The site on this target, an RNase H type-1 domain-containing protein from the Parcubacteria group, posed a problem of mixed chemistry. Acidic side chains lay close to lysines and arginines, with aromatic and aliphatic surfaces among them. A binder had to cover the nonpolar parts while compensating the polar groups for the water it displaced. Substitutions were tried in a helical minibinder of 90 residues, each time on the best design so far, the current lead. All structures and outcomes here are model predictions, untested by experiment.

The target sequence was: MKKLYCDASFDWKSTNQTDENVVRGKIAVSDGKDYNVVEKVAIGKVPKLKQYNNILELFAIGRAIEIAIEKEFGASRAEQGGILSLWSDSRVAISWAHNGKINPKVLTEAHTSALEYVLLMKEKYKSEVQFNFIPRDDNPAGHLLEKELKREKPHTV

The starting binder was: SRYTEEEEAAAEAVIRDAIARYRAGELKSFEDFVDVIADSPDAQMVFQDAYQDLANEAGGDELPTSEEIIEGLERWLDAVAERREERRRQ

This is the structural model for those sequences.
Amino acid sequence: MKKLYCDASFDWKSTNQTDENVVRGKIAVSDGKDYNVVEKVAIGKVPKLKQYNNILELFAIGRAIEIAIEKEFGASRAEQGGILSLWSDSRVAISWAHNGKINPKVLTEAHTSALEYVLLMKEKYKSEVQFNFIPRDDNPAGHLLEKELKREKPHTV
Amino acid sequence: SRYTEEEEAAAEAVIRDAIARYRAGELKSFEDFVDVIADSPDAQMVFQDAYQDLANEAGGDELPTSEEIIEGLERWLDAVAERREERRRQ
Repeated sequence: MKKLYCDASFDWKSTNQTDENVVRGKIAVSDGKDYNVVEKVAIGKVPKLKQYNNILELFAIGRAIEIAIEKEFGASRAEQGGILSLWSDSRVAISWAHNGKINPKVLTEAHTSALEYVLLMKEKYKSEVQFNFIPRDDNPAGHLLEKELKREKPHTV
Repeated sequence: SRYTEEEEAAAEAVIRDAIARYRAGELKSFEDFVDVIADSPDAQMVFQDAYQDLANEAGGDELPTSEEIIEGLERWLDAVAERREERRRQ
């Protein structure tokens, strides 16, 4: 069993500076050890600010599975039961990924695209993918995002 | 807390100011409120944490309202003030 942690944050300033309905932010993926990455992301057609974080968190789940495939963290050893245990501090994103559906009342094109990405990556992963909640303070992926943000703008007047 | 005392103080100052301006009608939209918050990395992190705590409680069926998010930030401000007072008494 391989553990991966993910997290996401949106960047309001860069998102708000364009006329496009594009949410800009960062995602982090960590194995809690020596694999630690932060990636800039842009997701189109997200019309409401309050939806930005949940969509980015769902996208981060999909990206973490994709990384597990690309790095062969468990898939190359499928005969040995390479279960991927994926951890997020978003209960909403975990629930959506686990259930394979999103409440139609909040559904947008961007939600559909992010969920399709997650489900496609889950299907491509040759073993089981488990979705788990982790408290924010215990999420090493969240710590990467904090570190990245503080490095860029440590303190402003 | 995951913030140093200096980081908490910086976030607190920005969040208090943003809330006061928003409630006074000086910020014309919630997006303008978030824009003020986002000038401070520390305040932005607190904002995203407060939003996510509300989303985690409600599940995926509804988005938190602007007032619920602001109330969550007010609770965080109260917690910071309480921690500061406890430190002064020790």

When Q52K was introduced into the starting design in the first trial, predicted binding was essentially unchanged. The binder's Gln52, in helix 3, had hydrogen-bonded to the side chain and backbone of target Asp89. Lysine instead formed salt bridges with target Asp7, Glu57 and Asp89. The cost of desolvating these charges may have offset their attraction, and the starting design remained the lead.

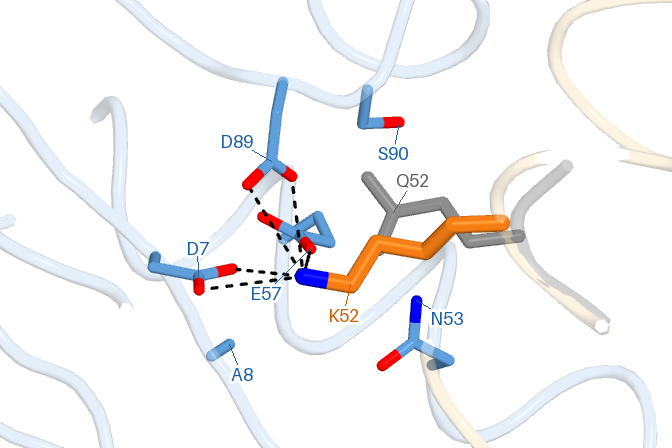
Q52K near target Asp7, Glu57 and Asp89, with the old side chain in gray, the new one in orange and target residues in blue. Here and below, any dashes link polar atoms that lie close in one sampled model; a bond that most other predictions lack is treated as absent in the text.

Q44F was a predicted loss for binding. Gln44 of binder helix 3 had only grazed target Phe10, whereas phenylalanine lay against both Phe10 and Trp12. However, binder Asp35 lost its bonds to target Lys13, and binder Phe30 left target Lys50. The ring may have been accommodated at the expense of helix 2.

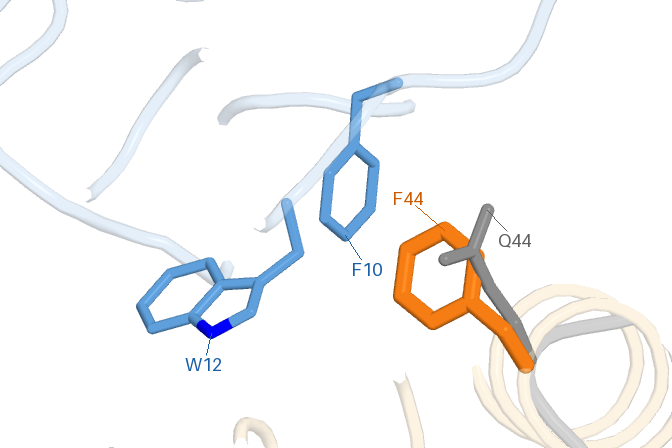
Q44F beside target Phe10 and Trp12.

Applied together to the current lead, R2K and L63S strongly disfavored binding in the model. Near the binder's N-terminus, lysine kept the salt bridge to target Glu146 but lacked arginine's packing against that residue and Arg136. In the loop before helix 4, serine traded leucine's packing against target Lys50 and Gln51 for a hydrogen bond to the Gln51 backbone. Both changes reduced packing, and their effects could not be separated.

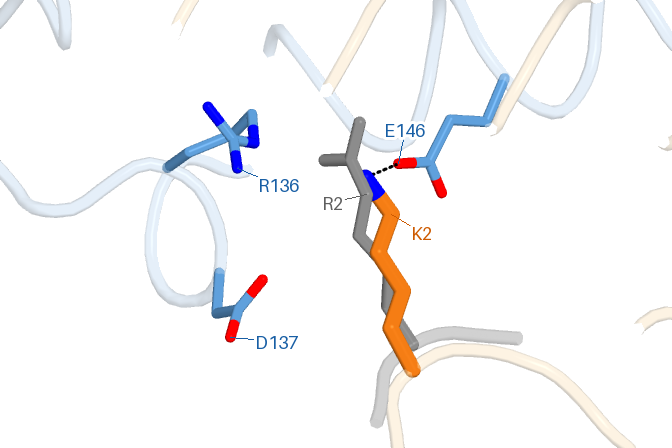
R2K near target Arg136, Asp137 and Glu146.

With P41R introduced, the predicted affinity of the binder rose. Pro41, in helix 3, had rested against target Leu149 and Lys153. Arginine kept these contacts, reached target Lys150 and Thr156, and hydrogen-bonded to the Lys153 backbone, while binder Glu6 also engaged Thr156. A long side chain ending in hydrogen-bond donors apparently suited the target's C-terminal segment despite the nearby lysines. This design became the current lead.

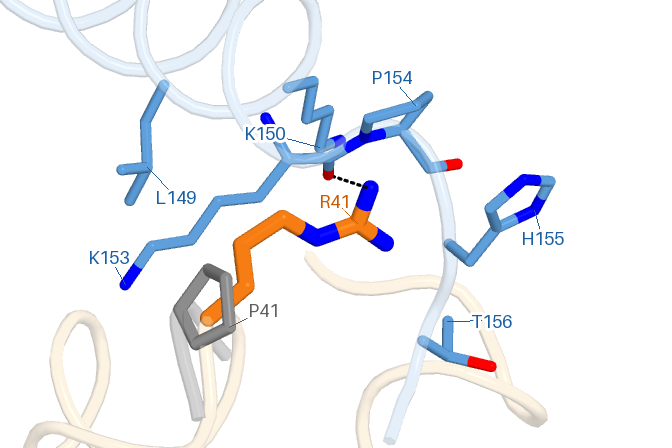
P41R among target Leu149, Lys150, Lys153 and Thr156.

When D42F and I69V were introduced into the new lead, predicted binding was greatly weakened. Like the aspartate before it, Phe42 in binder helix 3 merely brushed the end of the target chain, probably leaving the ring exposed. In helix 4, valine failed to maintain isoleucine's contact with target Lys50, which also lost binder Phe30. Either substitution could have been responsible.

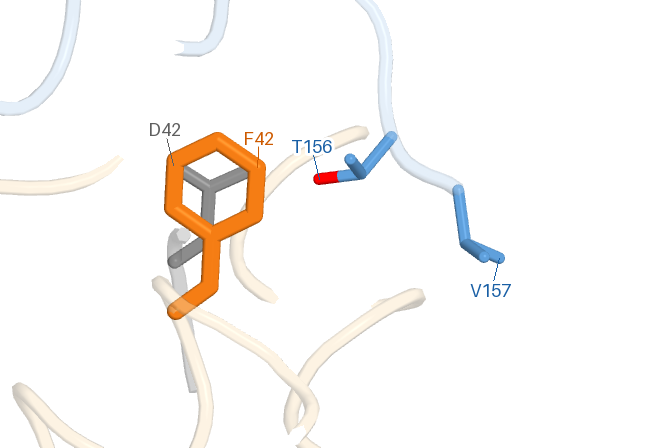
D42F near target Thr156 and Val157.

The combination of Q48N and S66I was a large predicted loss. Gln48 in binder helix 3 had lain against target Phe10 and hydrogen-bonded to its backbone, whereas the shorter asparagine bonded to target Trp12 instead. Isoleucine, having no hydroxyl, could not preserve the hydrogen bond from Ser66 in helix 4 to target Lys50. The trial did not establish which change mattered more.

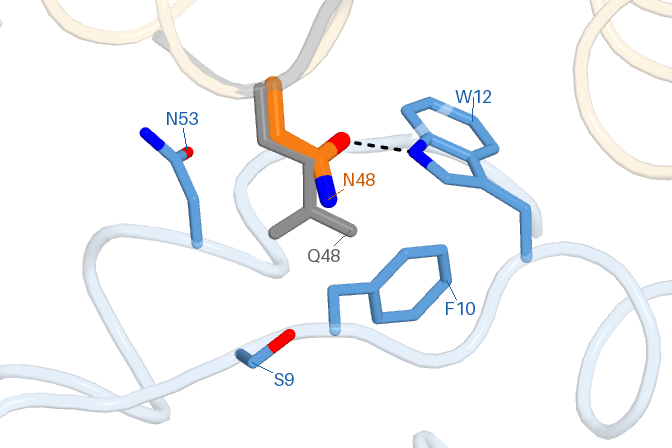
Q48N near target Phe10 and Trp12.

Applied to the current lead, N56Q was predicted to disfavor binding. Both amides, at this position in binder helix 3, hydrogen-bonded to the backbone of target Asp89 and Arg91, but glutamine lay against Ser90 and Val92 rather than Arg91. Binder Asp35 also lost its packing against target Trp12. The extra methylene may have fitted less well, although the contacts offered no clear explanation.

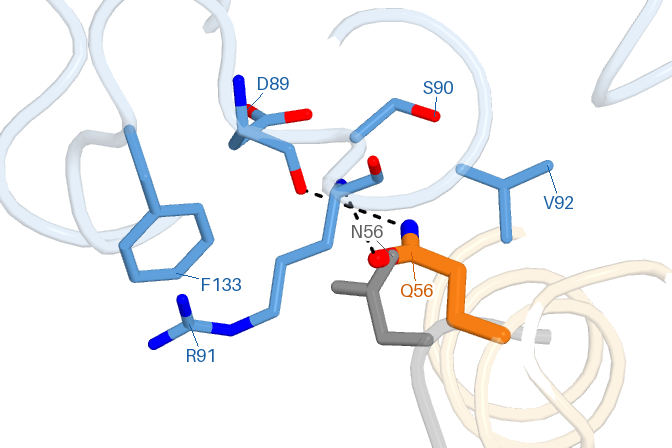
N56Q beside target Asp89, Ser90, Arg91 and Val92.

With F30Q introduced, computed affinity fell sharply. Phe30 in binder helix 2 had lain against target Lys50, whose methylene groups offer a nonpolar surface. Glutamine touched target Leu49 instead, the binder shifted on the target, and its Glu31 left target Trp12. The ring therefore seemed to help hold helix 2 in position.

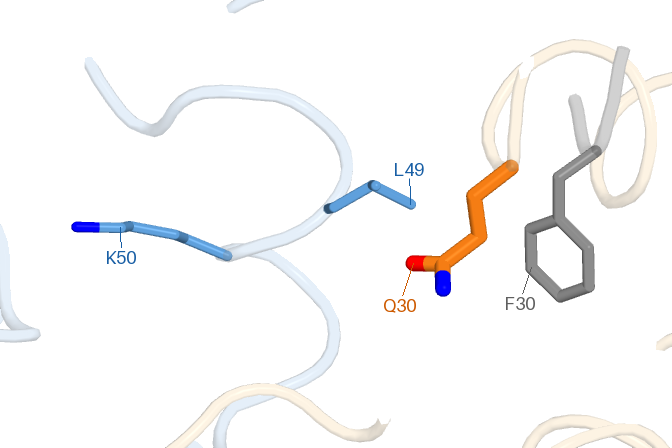
F30Q beside target Leu49 and Lys50.

When Q52N was introduced, binding was predicted to be much weaker. In the current lead, binder Gln52 hydrogen-bonded to target Glu57 as well as Asp89. Asparagine lost both partners and bonded to target Asn53. Since the longer lysine had been tolerated earlier, the position appeared to need a donor with enough reach to meet the acidic cluster.

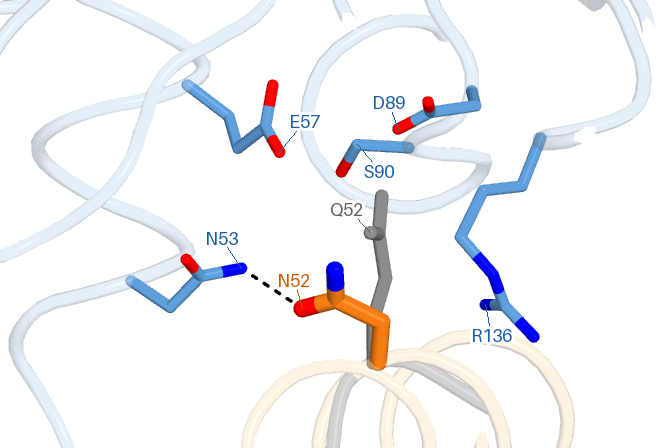
Q52N near target Asn53, Glu57 and Asp89.

R41F was a loss for binding in the model. The ring still covered target Leu149, Lys150 and Lys153, and it touched Pro154, but arginine's hydrogen bond to the Lys153 backbone and its contact with Thr156 disappeared. Binder Glu6 also left Thr156. As both proline and phenylalanine fared worse than arginine, nonpolar contact alone seemed insufficient to make the most of this position.

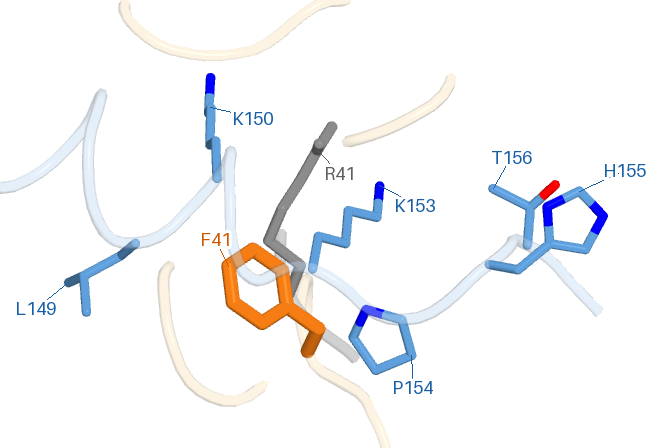
R41F among target Leu149, Lys150, Lys153 and Pro154.

Applied to the current lead, Y3F and Q48K together favored predicted binding. Neither aromatic residue at position 3, in the binder's N-terminal loop, made lasting contact with the target. Lysine at binder position 48 exchanged glutamine's contacts with target Phe10 for a salt bridge to Asp7 and a hydrogen bond to the Ala8 backbone. This charge pairing was the more evident explanation, but Y3F was never tested alone and may have contributed indirectly. Both were carried forward with P41R as the current lead.

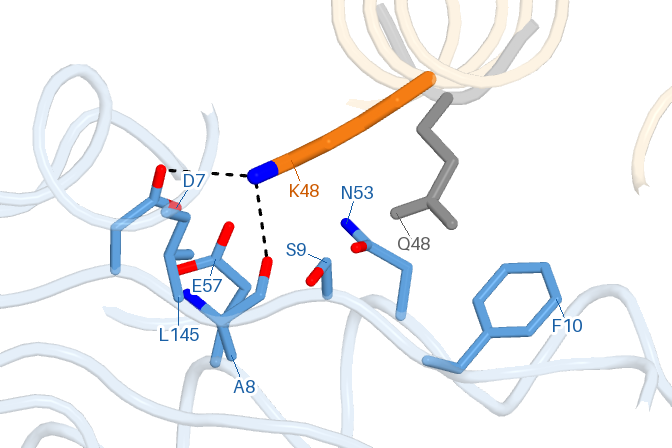
Q48K near target Asp7, Ala8 and Phe10.

With S40D and Q52K introduced, predicted affinity fell. In the loop before binder helix 3, aspartate lost serine's marginal contact with target Val157. Binder Lys52 again formed salt bridges with target Asp7, Glu57 and Asp89, but binder Lys48 now also occupied this region, and helix 2 lost contacts with target Trp12. The lysines may have competed for Asp7, although an effect of S40D could not be excluded.

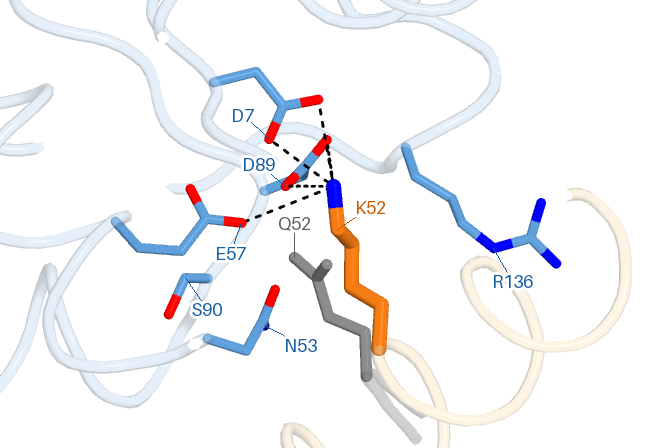
Q52K near target Asp7, Glu57, Asp89 and Arg136.

When D35F and N56D were introduced, modelled binding was greatly weakened. Asp35 in binder helix 2 had hydrogen-bonded to target Trp12 and formed a salt bridge with Lys13; phenylalanine merely rested against Lys13 and Asn16. Binder Asp56 bonded to the backbone of target Arg91 and Val92 but no longer to that of Asp89, plausibly because a carboxylate lacks asparagine's donor group. Either change could have accounted for the decline.

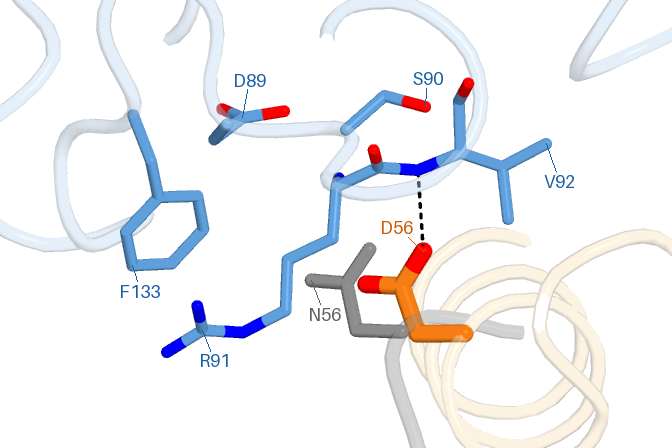
N56D beside target Asp89, Arg91 and Val92.

R2A was a large predicted loss for binding. Alanine allowed backbone hydrogen bonds with target Glu146 and Lys150 but removed the salt bridge from binder Arg2 to Glu146. Farther away, binder Glu31 and Asp35 lost contact with target Trp12. Arginine thus seemed to help seat the whole binder, and the earlier lysine variant, though confounded by L63S, gave no evidence that charge alone would suffice.

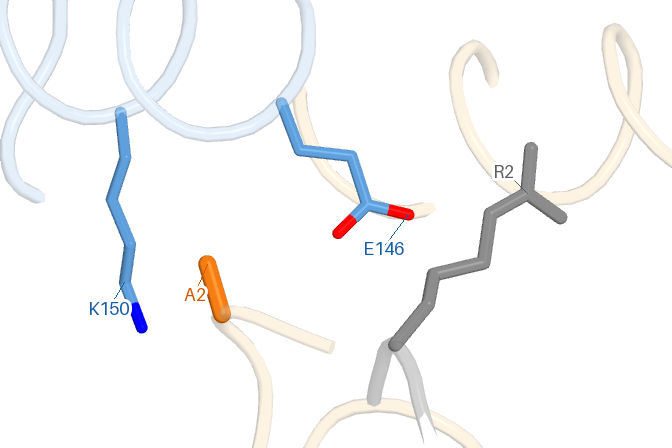
R2A near target Glu146 and Lys150, with the old binder superimposed on the new pose.

Applied to the current lead, A38F and F47K were predicted to disfavor binding strongly. Phe38 in binder helix 2 touched the same target residues as alanine had, Trp12 and Lys13, while binder Val34 lost target Leu49. In helix 3, lysine gave up phenylalanine's faint contact with target Phe10. Crowding at position 38 or poorer packing within the binder at 47 was conceivable, but the contacts did not settle the cause.

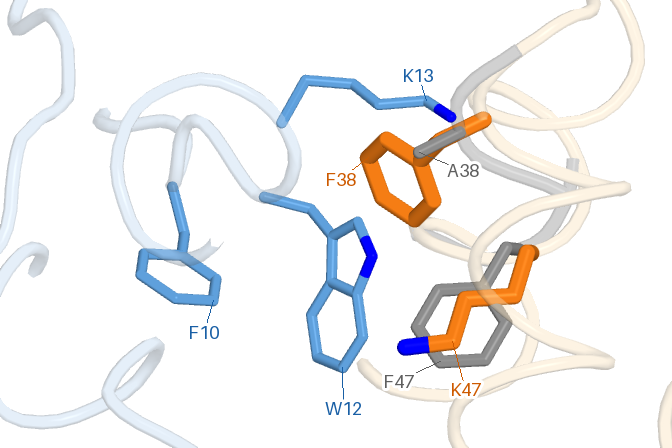
A38F and F47K near target Phe10, Trp12 and Lys13.

With E31D and I69S introduced, computed affinity dropped steeply. In binder helix 2, aspartate formed a salt bridge with the target's Lys48 in place of glutamate's packing against Trp12. Serine in helix 4 lost isoleucine's contact with target Lys50, as did binder Phe30. This echoed the trial containing I69V and suggested a need for nonpolar bulk at position 69, though neither trial isolated it.

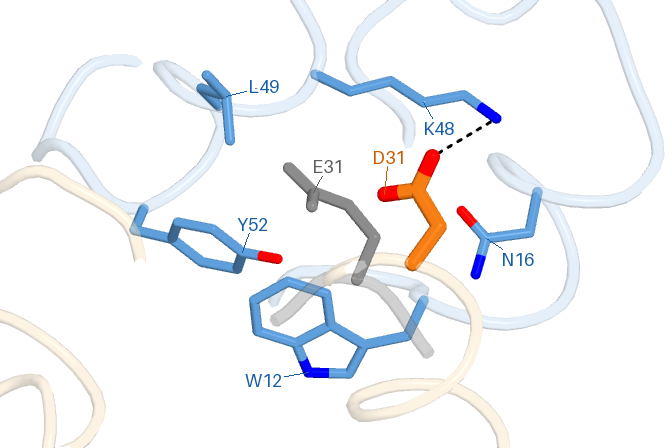
E31D near target Trp12 and Lys48.

When D39K and Q52V were introduced, predicted binding was far weaker, and the binder could not be placed reliably on the target. Asp39 in binder helix 2 had formed a salt bridge with target Lys13, which a lysine would be expected to repel. Valine could not supply the hydrogen bonds from binder Gln52 to target Glu57 and Asp89. Without a dependable structure, these explanations rested on general chemistry.

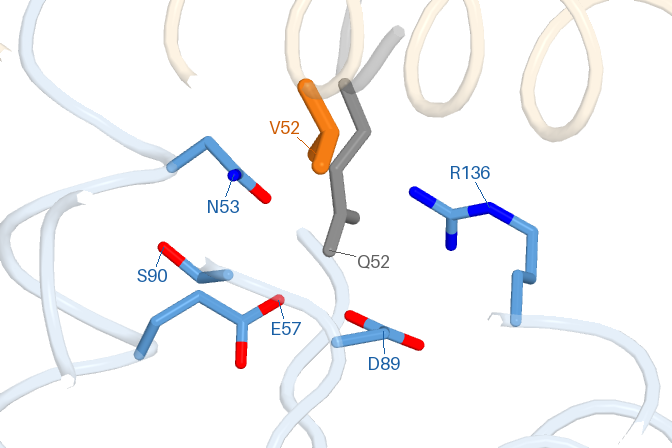
Q52V near target Glu57 and Asp89.

The best design overall carried Y3F, P41R and Q48K. It was predicted to bind far better than the starting design, and its interface was modelled with confidence.

Its sequence was: SRFTEEEEAAAEAVIRDAIARYRAGELKSFEDFVDVIADSRDAQMVFKDAYQDLANEAGGDELPTSEEIIEGLERWLDAVAERREERRRQ

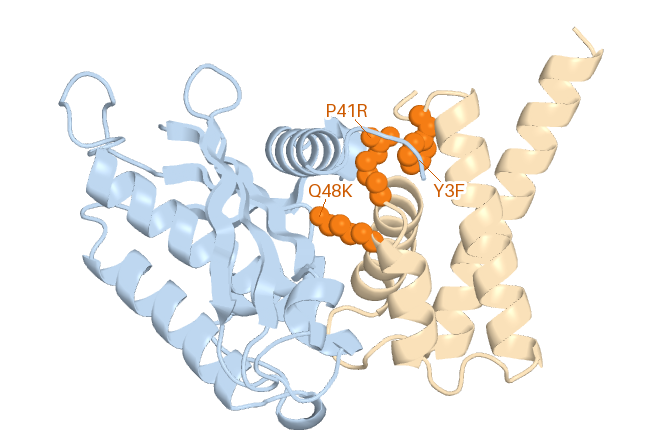
The whole final complex, with the target in pale blue, the binder in pale orange and the side chains that differ from the start as orange spheres.

Taken together, the predictions favored long hydrogen-bond donors along binder helix 3: arginine at 41 against the target's C-terminal segment, glutamine at 52 reaching target Glu57 and Asp89, and probably lysine at 48 paired with target Asp7. Lysine was tolerated at 52 in the starting design, but showed no advantage alongside binder Lys48. Asparagine was preferred at 56, against the backbone of target Asp89 and Arg91, and arginine at binder position 2, opposite target Glu146.

Elsewhere, the predictions favored phenylalanine at binder position 30 against target Lys50. Evidence from paired substitutions also supported keeping the binder's Leu63, Ser66 and Ile69 around that lysine, and its Glu31, Asp35, Asp39 and small Ala38 facing target Trp12 and Lys13. The changes to avoid were shortening side chains that already reached a partner, removing matched charges, and adding aromatic bulk near target Phe10 and Trp12, where a new local contact could come at the cost of established ones.